# A nanobody against a Rhodospirillales glutathione peroxidase

A phenylalanine, its ring set in a loop beside a cysteine, is the landmark of this site on a glutathione peroxidase from Rhodospirillales. Nearby helices offer further hydrophobic side chains and several arginines. The binder is a nanobody, and all structures and binding effects here come from computation, not experiment.

Target sequence: MPELRRRMVAGGLLGSLAAAPAVADPTAFDFGFEALEGGALPLSEFRGRVLLVVNTASFCGFTPQYAALQRLHDRYTERGLVVVGVPSEDFNQESGDARRVREFCDTMFGITFPMAGLTHVRGPGAHPFFAWAARRAGPVRWNFHKYLVARDGMHVAGFTSHIPPDAPEVLRLLHTKLSATA

Starting nanobody: QVQLVESVGGLVQPGDSLRLSCAASGPTFDDYIMAWFRQVPGKEREFVSHIWENGITYYADSVEGRFTISRDSAKRTVYLQMNTLAPEDTAAYYCAAVWLYRDSYGRKDWVMSWGQGTLVTVSS

Here is the predicted structure of the unmutated complex.
């Protein structure tokens, strides 16, 4: 015999299904790295700044570009630039030991801009920032590829490895982006 | 292992020039990145210049346009030509060599060797 229910129990609260918020396309500031020295390096800390994100290596013919990157950091930080270095083994020209990478950068170049931990920067295993940037401005193809990100975190320009970070074309676009209001 | 011996520095007047040399001993001079660093007493040792194995050079902002690094492979020597010297250039100057290598497991690493240092004094 089926059990007869003669009493309606008040108290079934239909949980509102909260509508999932619409997922907007991410901005650059929605990504984060592990810091080279450990801990987090969220790009949200730089919201409203112009970002110059560069995949790096210690043993590359372009490694001397670290000096120009440090000079950009020194000259433009107060105007809103953040340089972010992202070491990668993807091109087989980096140490696999983050402490050795940190020591090299400090000793050879006196780097004081933010550095991420060892990160994949190309292909299907690329860090989400690099996958996102590649779709907007072309993929990383070698060490010292540069992504220049506007203050809105959405407009991205790419510069290939052989273009120095202080080349006239890079500086022209940097000055334009620094002059924009967020 | 490379051993590095800097030339004797000196006492000079503001505006003078001085050339430092650094003789390298060891098997593979041409494979090193050669560099100059300097240290003012009480401060951290700081980068001055490097010359890479492909001949590319870099300079600290404070010396660019005044100092020139060069190397002579036949003499196994790296040079620092210091022009327009100012009292702020007073420091102990160190030659350094950086060997970039791949070990037997294919891992990349580096090692650095330092010279003894040589004092350059620019009088005020």
């Amino acid at each position: 015999m089926p059990e007869l229910r003669r009493r309606m129990v008040a108290g079934g609260l239909l949980g509102s299904l909260a509508a999932a918020p619409a997922v907007a396309d991410p901005t650059a500031f929605d990504f984060g790295f592990e810091a080279l020295e450990g801990g987090a390096l969220p790009l949200s800390e730089f919201r409203g700044r112009v970002l110059l994100v560069v995949n790096t290596a210690s043993f590359c013919g372009f490694t001397p570009q670290y000096a120009a990157l440090q000079r950009l950091h020194d000259r433009y930080t107060e105007r809103g630039l953040v340089v972010v270095g992202v070491p990668s083994e993807d091109f087989n020209q980096e140490s696999g030991d983050a402490r050795r990478v940190r020591e090299f950068c400090d000793t050879m170049f006196g780097i004081t801009f933010p550095m991420a931990g060892l990160t994949h920067v190309r292909g299907p295993g690329a860090h989400p920032f690099f996958a996102w940037a590649a779709r907007r401005a072309g993929p990383v193809r070698w060490n010292f590829h540069k992504y220049l990100v506007a203050r809105d975190g959405m407009h991205v320009a790419g510069f290939t490895s052989h273009i120095p970070p202080d080349a006239p074309e890079v500086l022209r676009l940097l000055h334009t982006k620094l002059s924009a209001t967020a | 292992q490379v051993q590095l011996v800097e030339s004797v520095g000196g006492l000079v007047q503001p505006g003078d020039s001085l050339r430092l040399s650094c003789a390298a001993s060891g098997p593979t001079f041409d494979d090193y990145i050669m560099a100059w660093f300097r240290q003012v007493p009480g401060k951290e040792r700081e980068f001055v210049s490097h010359i890479w194995e492909n001949g590319i050079t870099y300079y600290a902002d404070s010396v660019e346009g005044r100092f020139t690094i060069s190397r002579d492979s036949a003499k196994r020597t790296v040079y620092l030509q210091m022009n327009t010297l100012a009292p702020e250039d007073t420091a102990a100057y160190y030659c350094a060599a950086v060997w970039l290598y791949r070990d037997s497991y294919g891992r990349k690493d580096w090692v650095m060797s330092w010279g003894q240092g040589t004092l350059v004094t620019v009088s005020s």

Numbering runs sequentially along each chain, not by an antibody scheme. Each candidate carries substitutions in the nanobody and is compared with the working design, the best so far.

## CDR3 and the target's Phe59

Problem: What does Leu100Asn, in CDR3, do to binding?

Solution: Predicted binding is greatly reduced. The leucine rests against the target's Phe59, whereas the asparagine candidate has no reliable placement. A polar amide is probably a poor partner for that ring.

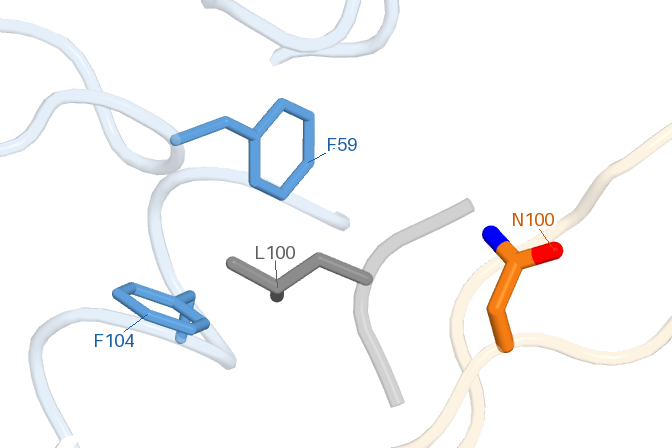
Leu100Asn overlaid on the earlier pose, with the old side chain gray, the new one orange and target Phe59 and Phe104 blue. Throughout, dashed lines are the polar contacts of just the one model drawn; a bond that most other predictions lack is treated as absent in the text.

Problem: How does Ile56Ser/Leu100Phe, in CDR2 and CDR3, compare?

Solution: The pair is expected to enhance affinity and becomes the working design. Ile56 only grazes target Pro64, and serine makes no lasting contact. Phe100 keeps target Phe59 and also reaches Phe104. Bridging two rings plausibly helps, though neither substitution is tested alone.

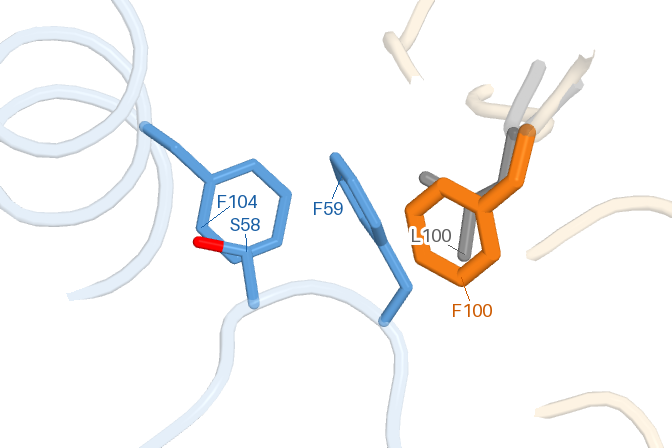
Leu100Phe beside target Ser58, Phe59 and Phe104.

## CDR3 and the helix bearing the target's Arg100

Problem: What follows from Phe100Leu/Trp110Phe, both in CDR3?

Solution: This candidate is far less likely to bind, by the model, and cannot be placed with confidence. Both original residues touch the target's Phe59 and Phe104, so shrinking them together may strip a shared hydrophobic cluster.

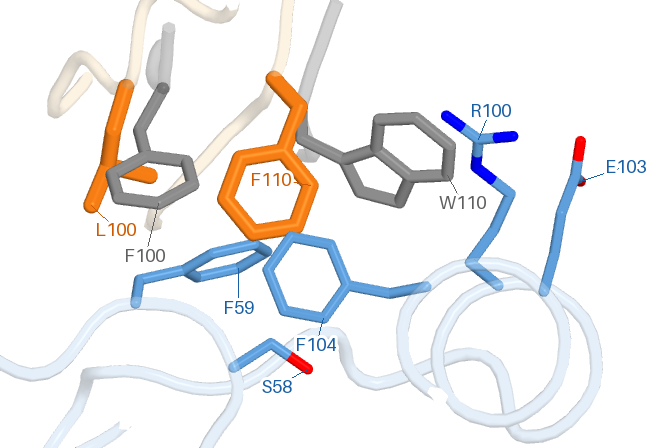
Phe100Leu/Trp110Phe overlaid on the earlier pose, near target Phe59, Arg100, Glu103 and Phe104.

Problem: What about Trp110Phe alone?

Solution: It is predicted to impair binding severely, so this substitution suffices for a large loss. Trp110 lies against target Phe59, Arg100, Glu103 and Phe104, and its backbone hydrogen-bonds to Arg100. Phenylalanine yields no dependable pose, perhaps because one ring cannot cover that surface.

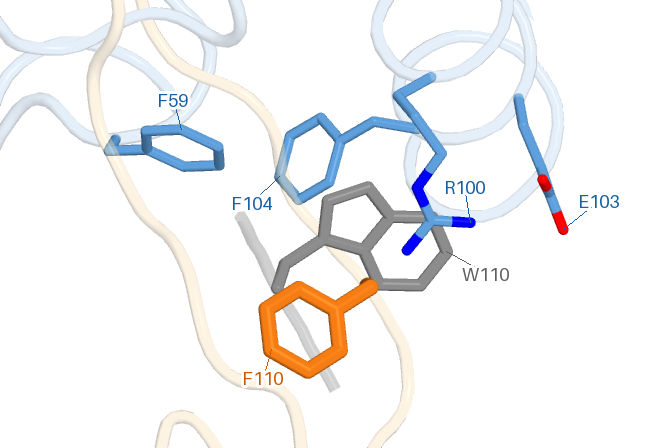
Trp110Phe overlaid on the earlier pose, with target Phe59, Arg100, Glu103 and Phe104.

Problem: How does Trp110Val fare?

Solution: Valine is expected to reduce affinity sharply, and no convincing complex emerges. It is hydrophobic but probably too short to span the gap from the target's Phe59 loop to the helix.

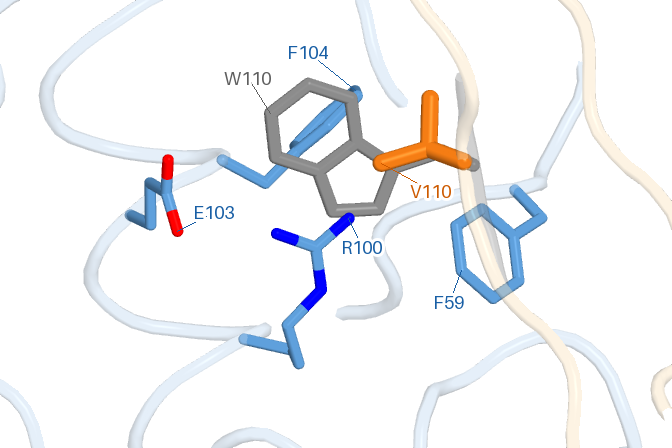
Trp110Val overlaid on the earlier pose, near target Phe59, Arg100 and Phe104.

Problem: And Trp110Ser?

Solution: Predicted binding is greatly reduced, again without a trustworthy pose. Serine offers a hydroxyl but little packing surface. Aromatic, aliphatic and polar replacements all fare badly, suggesting that the site needs the broad indole of Trp110, which stays.

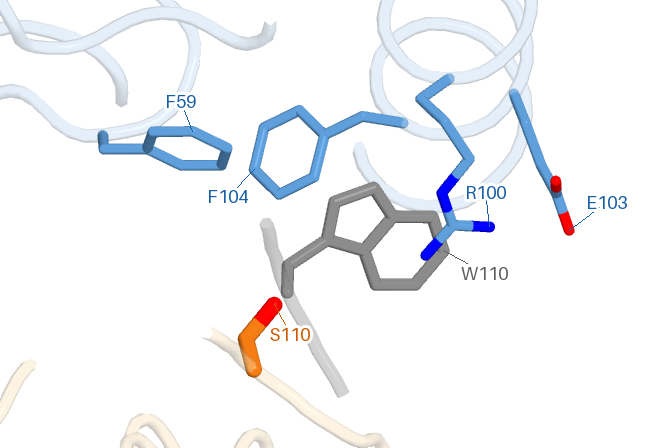
Trp110Ser overlaid on the earlier pose, facing target Phe59, Glu103 and Phe104.

## CDR1, CDR3 and the target's loops

Problem: What is the effect of Ile33Pro/Phe100Trp, in CDR1 and CDR3?

Solution: The pair is predicted to impair binding heavily. Ile33 brushes target Met108 and Phe100 sits against Phe59 and Phe104, but the candidate's placement is uncertain. Proline could distort the backbone, or tryptophan could crowd the site; the two effects cannot be separated.

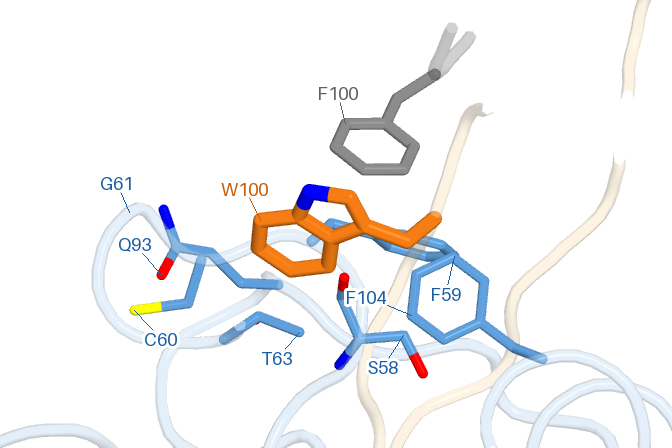
Phe100Trp overlaid on the earlier pose, among target residues including Phe59, Thr63, Gln93 and Phe104.

Problem: What does Lys108Asn do in CDR3?

Solution: Predicted binding is improved, and the substitution is carried forward. Lysine touches target Phe59 and Asn92 and hydrogen-bonds to the Asn92 backbone. Asparagine keeps Phe59 and that bond, adding bonds to the Asn92 side chain and Glu94 backbone. A short amide that both donates and accepts seems well suited to this polar loop.

Elsewhere, binder Arg102 gains a hydrogen bond to target Asn92, while binder Phe47 leaves target Met108 and binder Asp61 loses a salt bridge to target Arg75.

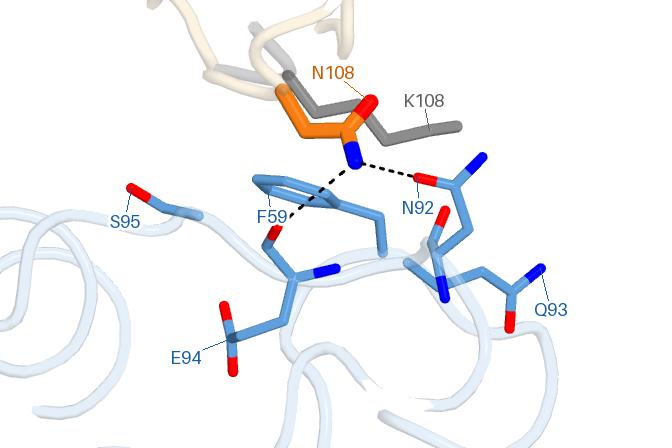
Lys108Asn beside target Phe59, Asn92, Gln93 and Glu94.

Problem: With Asn108 in place, what does Phe100Asn do?

Solution: The candidate is much less likely to bind, by the model, and finds no clear pose. Removing the ring that meets target Phe59 and Phe104 probably costs too much nonpolar contact.

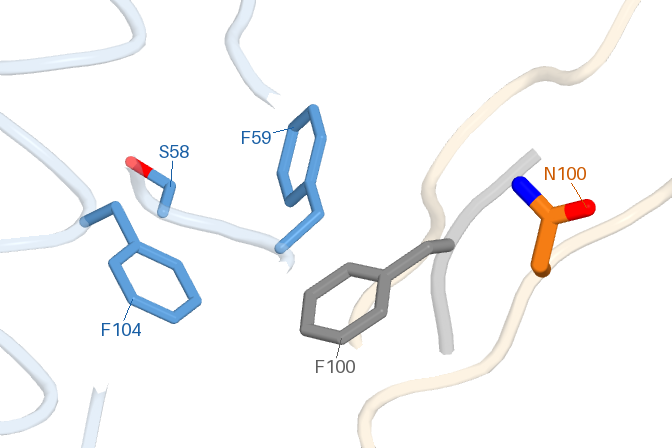
Phe100Asn overlaid on the earlier pose, near target Ser58, Phe59 and Phe104.

## The target's Met108 and the interface margins

Problem: How does His50Leu/Arg102Lys, in CDR2 and CDR3, perform?

Solution: It is expected to reduce affinity greatly. His50 packs against target Met108 and Phe109 and hydrogen-bonds to the Met108 backbone. Leucine cannot form that bond and hardly reaches either residue, and the nanobody shifts. Lys102 preserves the bond to target Asn92, making position 50 the likelier cause, though this is an inference.

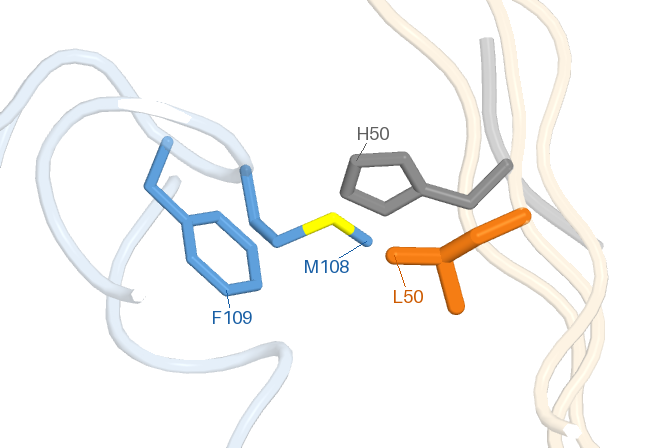
His50Leu next to target Met108 and Phe109.

Problem: What comes of Asp31Asn/Val111Ser, in CDR1 and CDR3?

Solution: The pair is predicted to improve binding and joins the working design. Neither position holds a stable target contact before or after. The only new feature puts binder Asp61 near the like-charged target Asp74, so the contacts do not explain the gain.

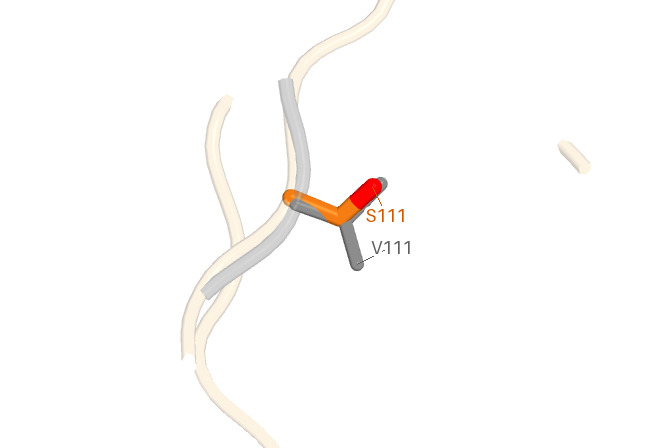
Val111Ser, with no target residue close enough to be drawn.

## CDR3 between the target's Phe59 and Arg100

Problem: What does Phe100Asn do in this background?

Solution: Predicted binding is reduced, though less drastically than before. Phe100 now contacts target Ser58, Phe59 and Phe104, while asparagine retains only Phe59. The smaller footprint likely accounts for the loss.

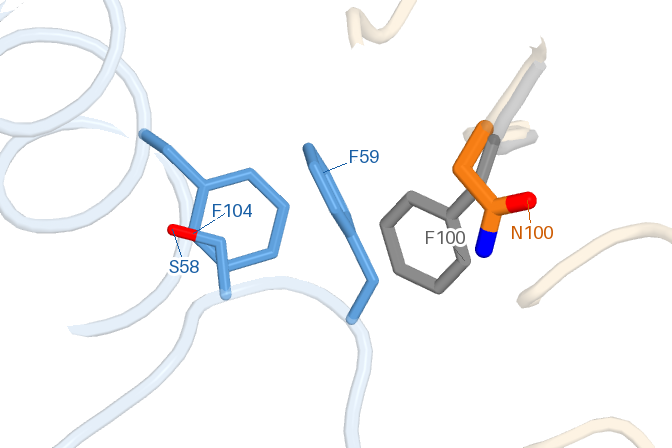
Phe100Asn with target Ser58, Phe59 and Phe104.

Problem: What happens with Asp109Trp, in CDR3?

Solution: Tryptophan is predicted to impair binding. Aspartate forms a salt bridge with the target's Arg100, whereas tryptophan leans on Arg100 and Asp97. The added packing apparently does not repay the lost charge pair.

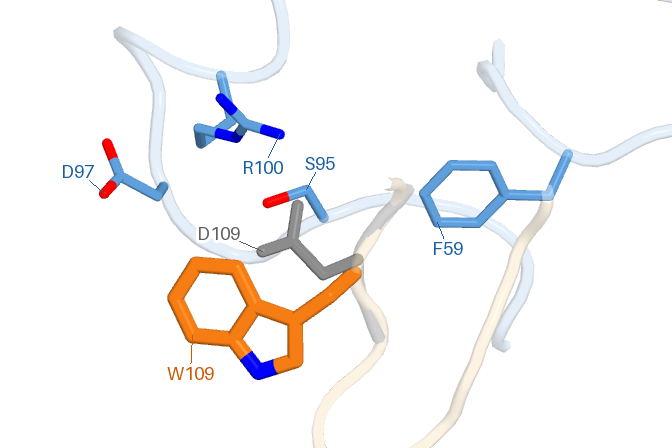
Asp109Trp near target Phe59, Ser95, Asp97 and Arg100.

## CDR2 and the helix bearing the target's Pro64

Problem: How does Tyr59Gln/Phe100Leu, in CDR2 and CDR3, turn out?

Solution: This candidate is less likely to bind, by the model. Binder Tyr59 just skims target Arg71, and glutamine has no persistent contact. Leu100 keeps target Phe59 but gives up Ser58 and Phe104, a plausible though not isolated cause.

The loss comes despite other changes: binder Phe47 regains target Met108, and binder Asp61 moves from target Asp74 to touch Arg71 and pair with Arg75.

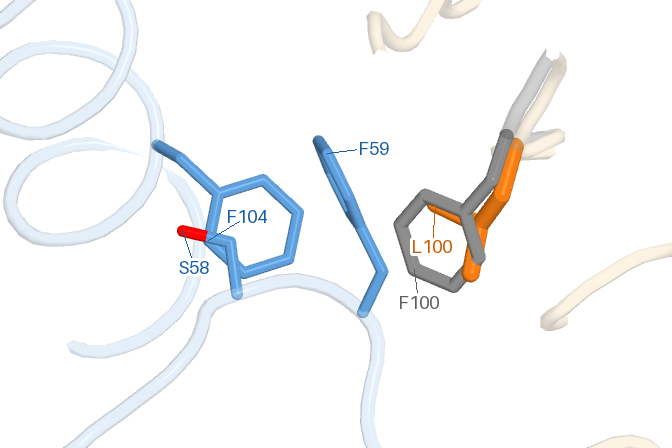
Phe100Leu beside target Ser58, Phe59 and Phe104.

Problem: What does Tyr58Val do in CDR2?

Solution: Valine is expected to enhance affinity and is kept. The tyrosine contacts target Pro64, while valine meets both Pro64 and Phe109. Binder Phe47, Trp52 and Ser56 gain packing against target Met108, Phe104 and Pro64, respectively, and binder Asp61 no longer sits near target Asp74. The smaller side chain may let this face settle closer.

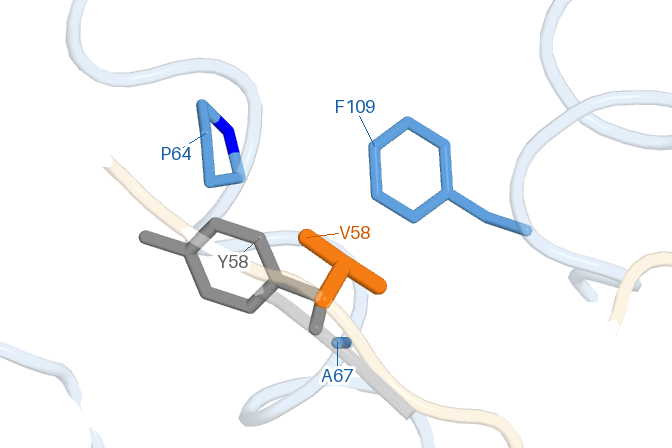
Tyr58Val with target Pro64, Ala67 and Phe109.

## The whole interface

The best design overall carries Asp31Asn/Ile56Ser/Tyr58Val/Leu100Phe/Lys108Asn/Val111Ser. Its predicted binding is greatly improved over the start, and its interface is modelled with confidence.

Final nanobody: QVQLVESVGGLVQPGDSLRLSCAASGPTFDNYIMAWFRQVPGKEREFVSHIWENGSTVYADSVEGRFTISRDSAKRTVYLQMNTLAPEDTAAYYCAAVWFYRDSYGRNDWSMSWGQGTLVTVSS

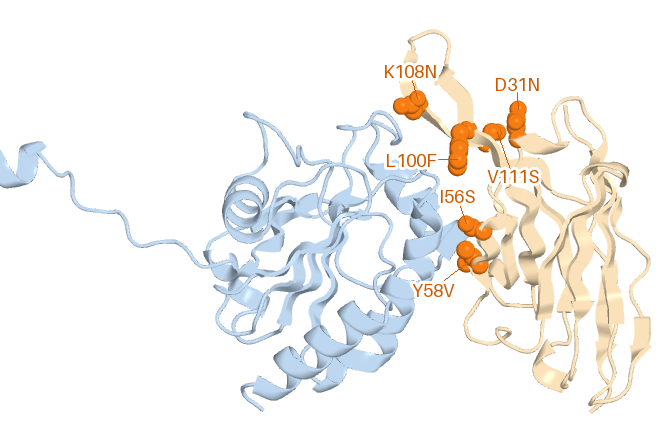
The final complex, with the target pale blue, the binder pale orange and side chains that differ from the start as orange spheres.

## What this target wants

The predictions favor an aromatic core against the target's Phe59 and Phe104: tryptophan at binder position 110 and phenylalanine at 100. Beside it they favor polar partners, with Asn108 hydrogen-bonding to target Asn92 and Glu94, and Asp109 pairing with target Arg100.

On the patch formed by target Pro64, Met108 and Phe109, they favor a compact hydrophobic residue at binder position 58 and, less certainly, a hydrogen-bonding histidine at 50. Binder Phe37, Phe47, Trp52, Val98 and Met112 add packing, and binder Glu64 pairs with target Arg71, but none of these is varied.

The predictions argue against smaller residues at binder position 110, asparagine at 100, and trading the charge at 109 for bulk. Leucine or tryptophan in place of Phe100 also accompanies predicted losses, though only alongside other substitutions.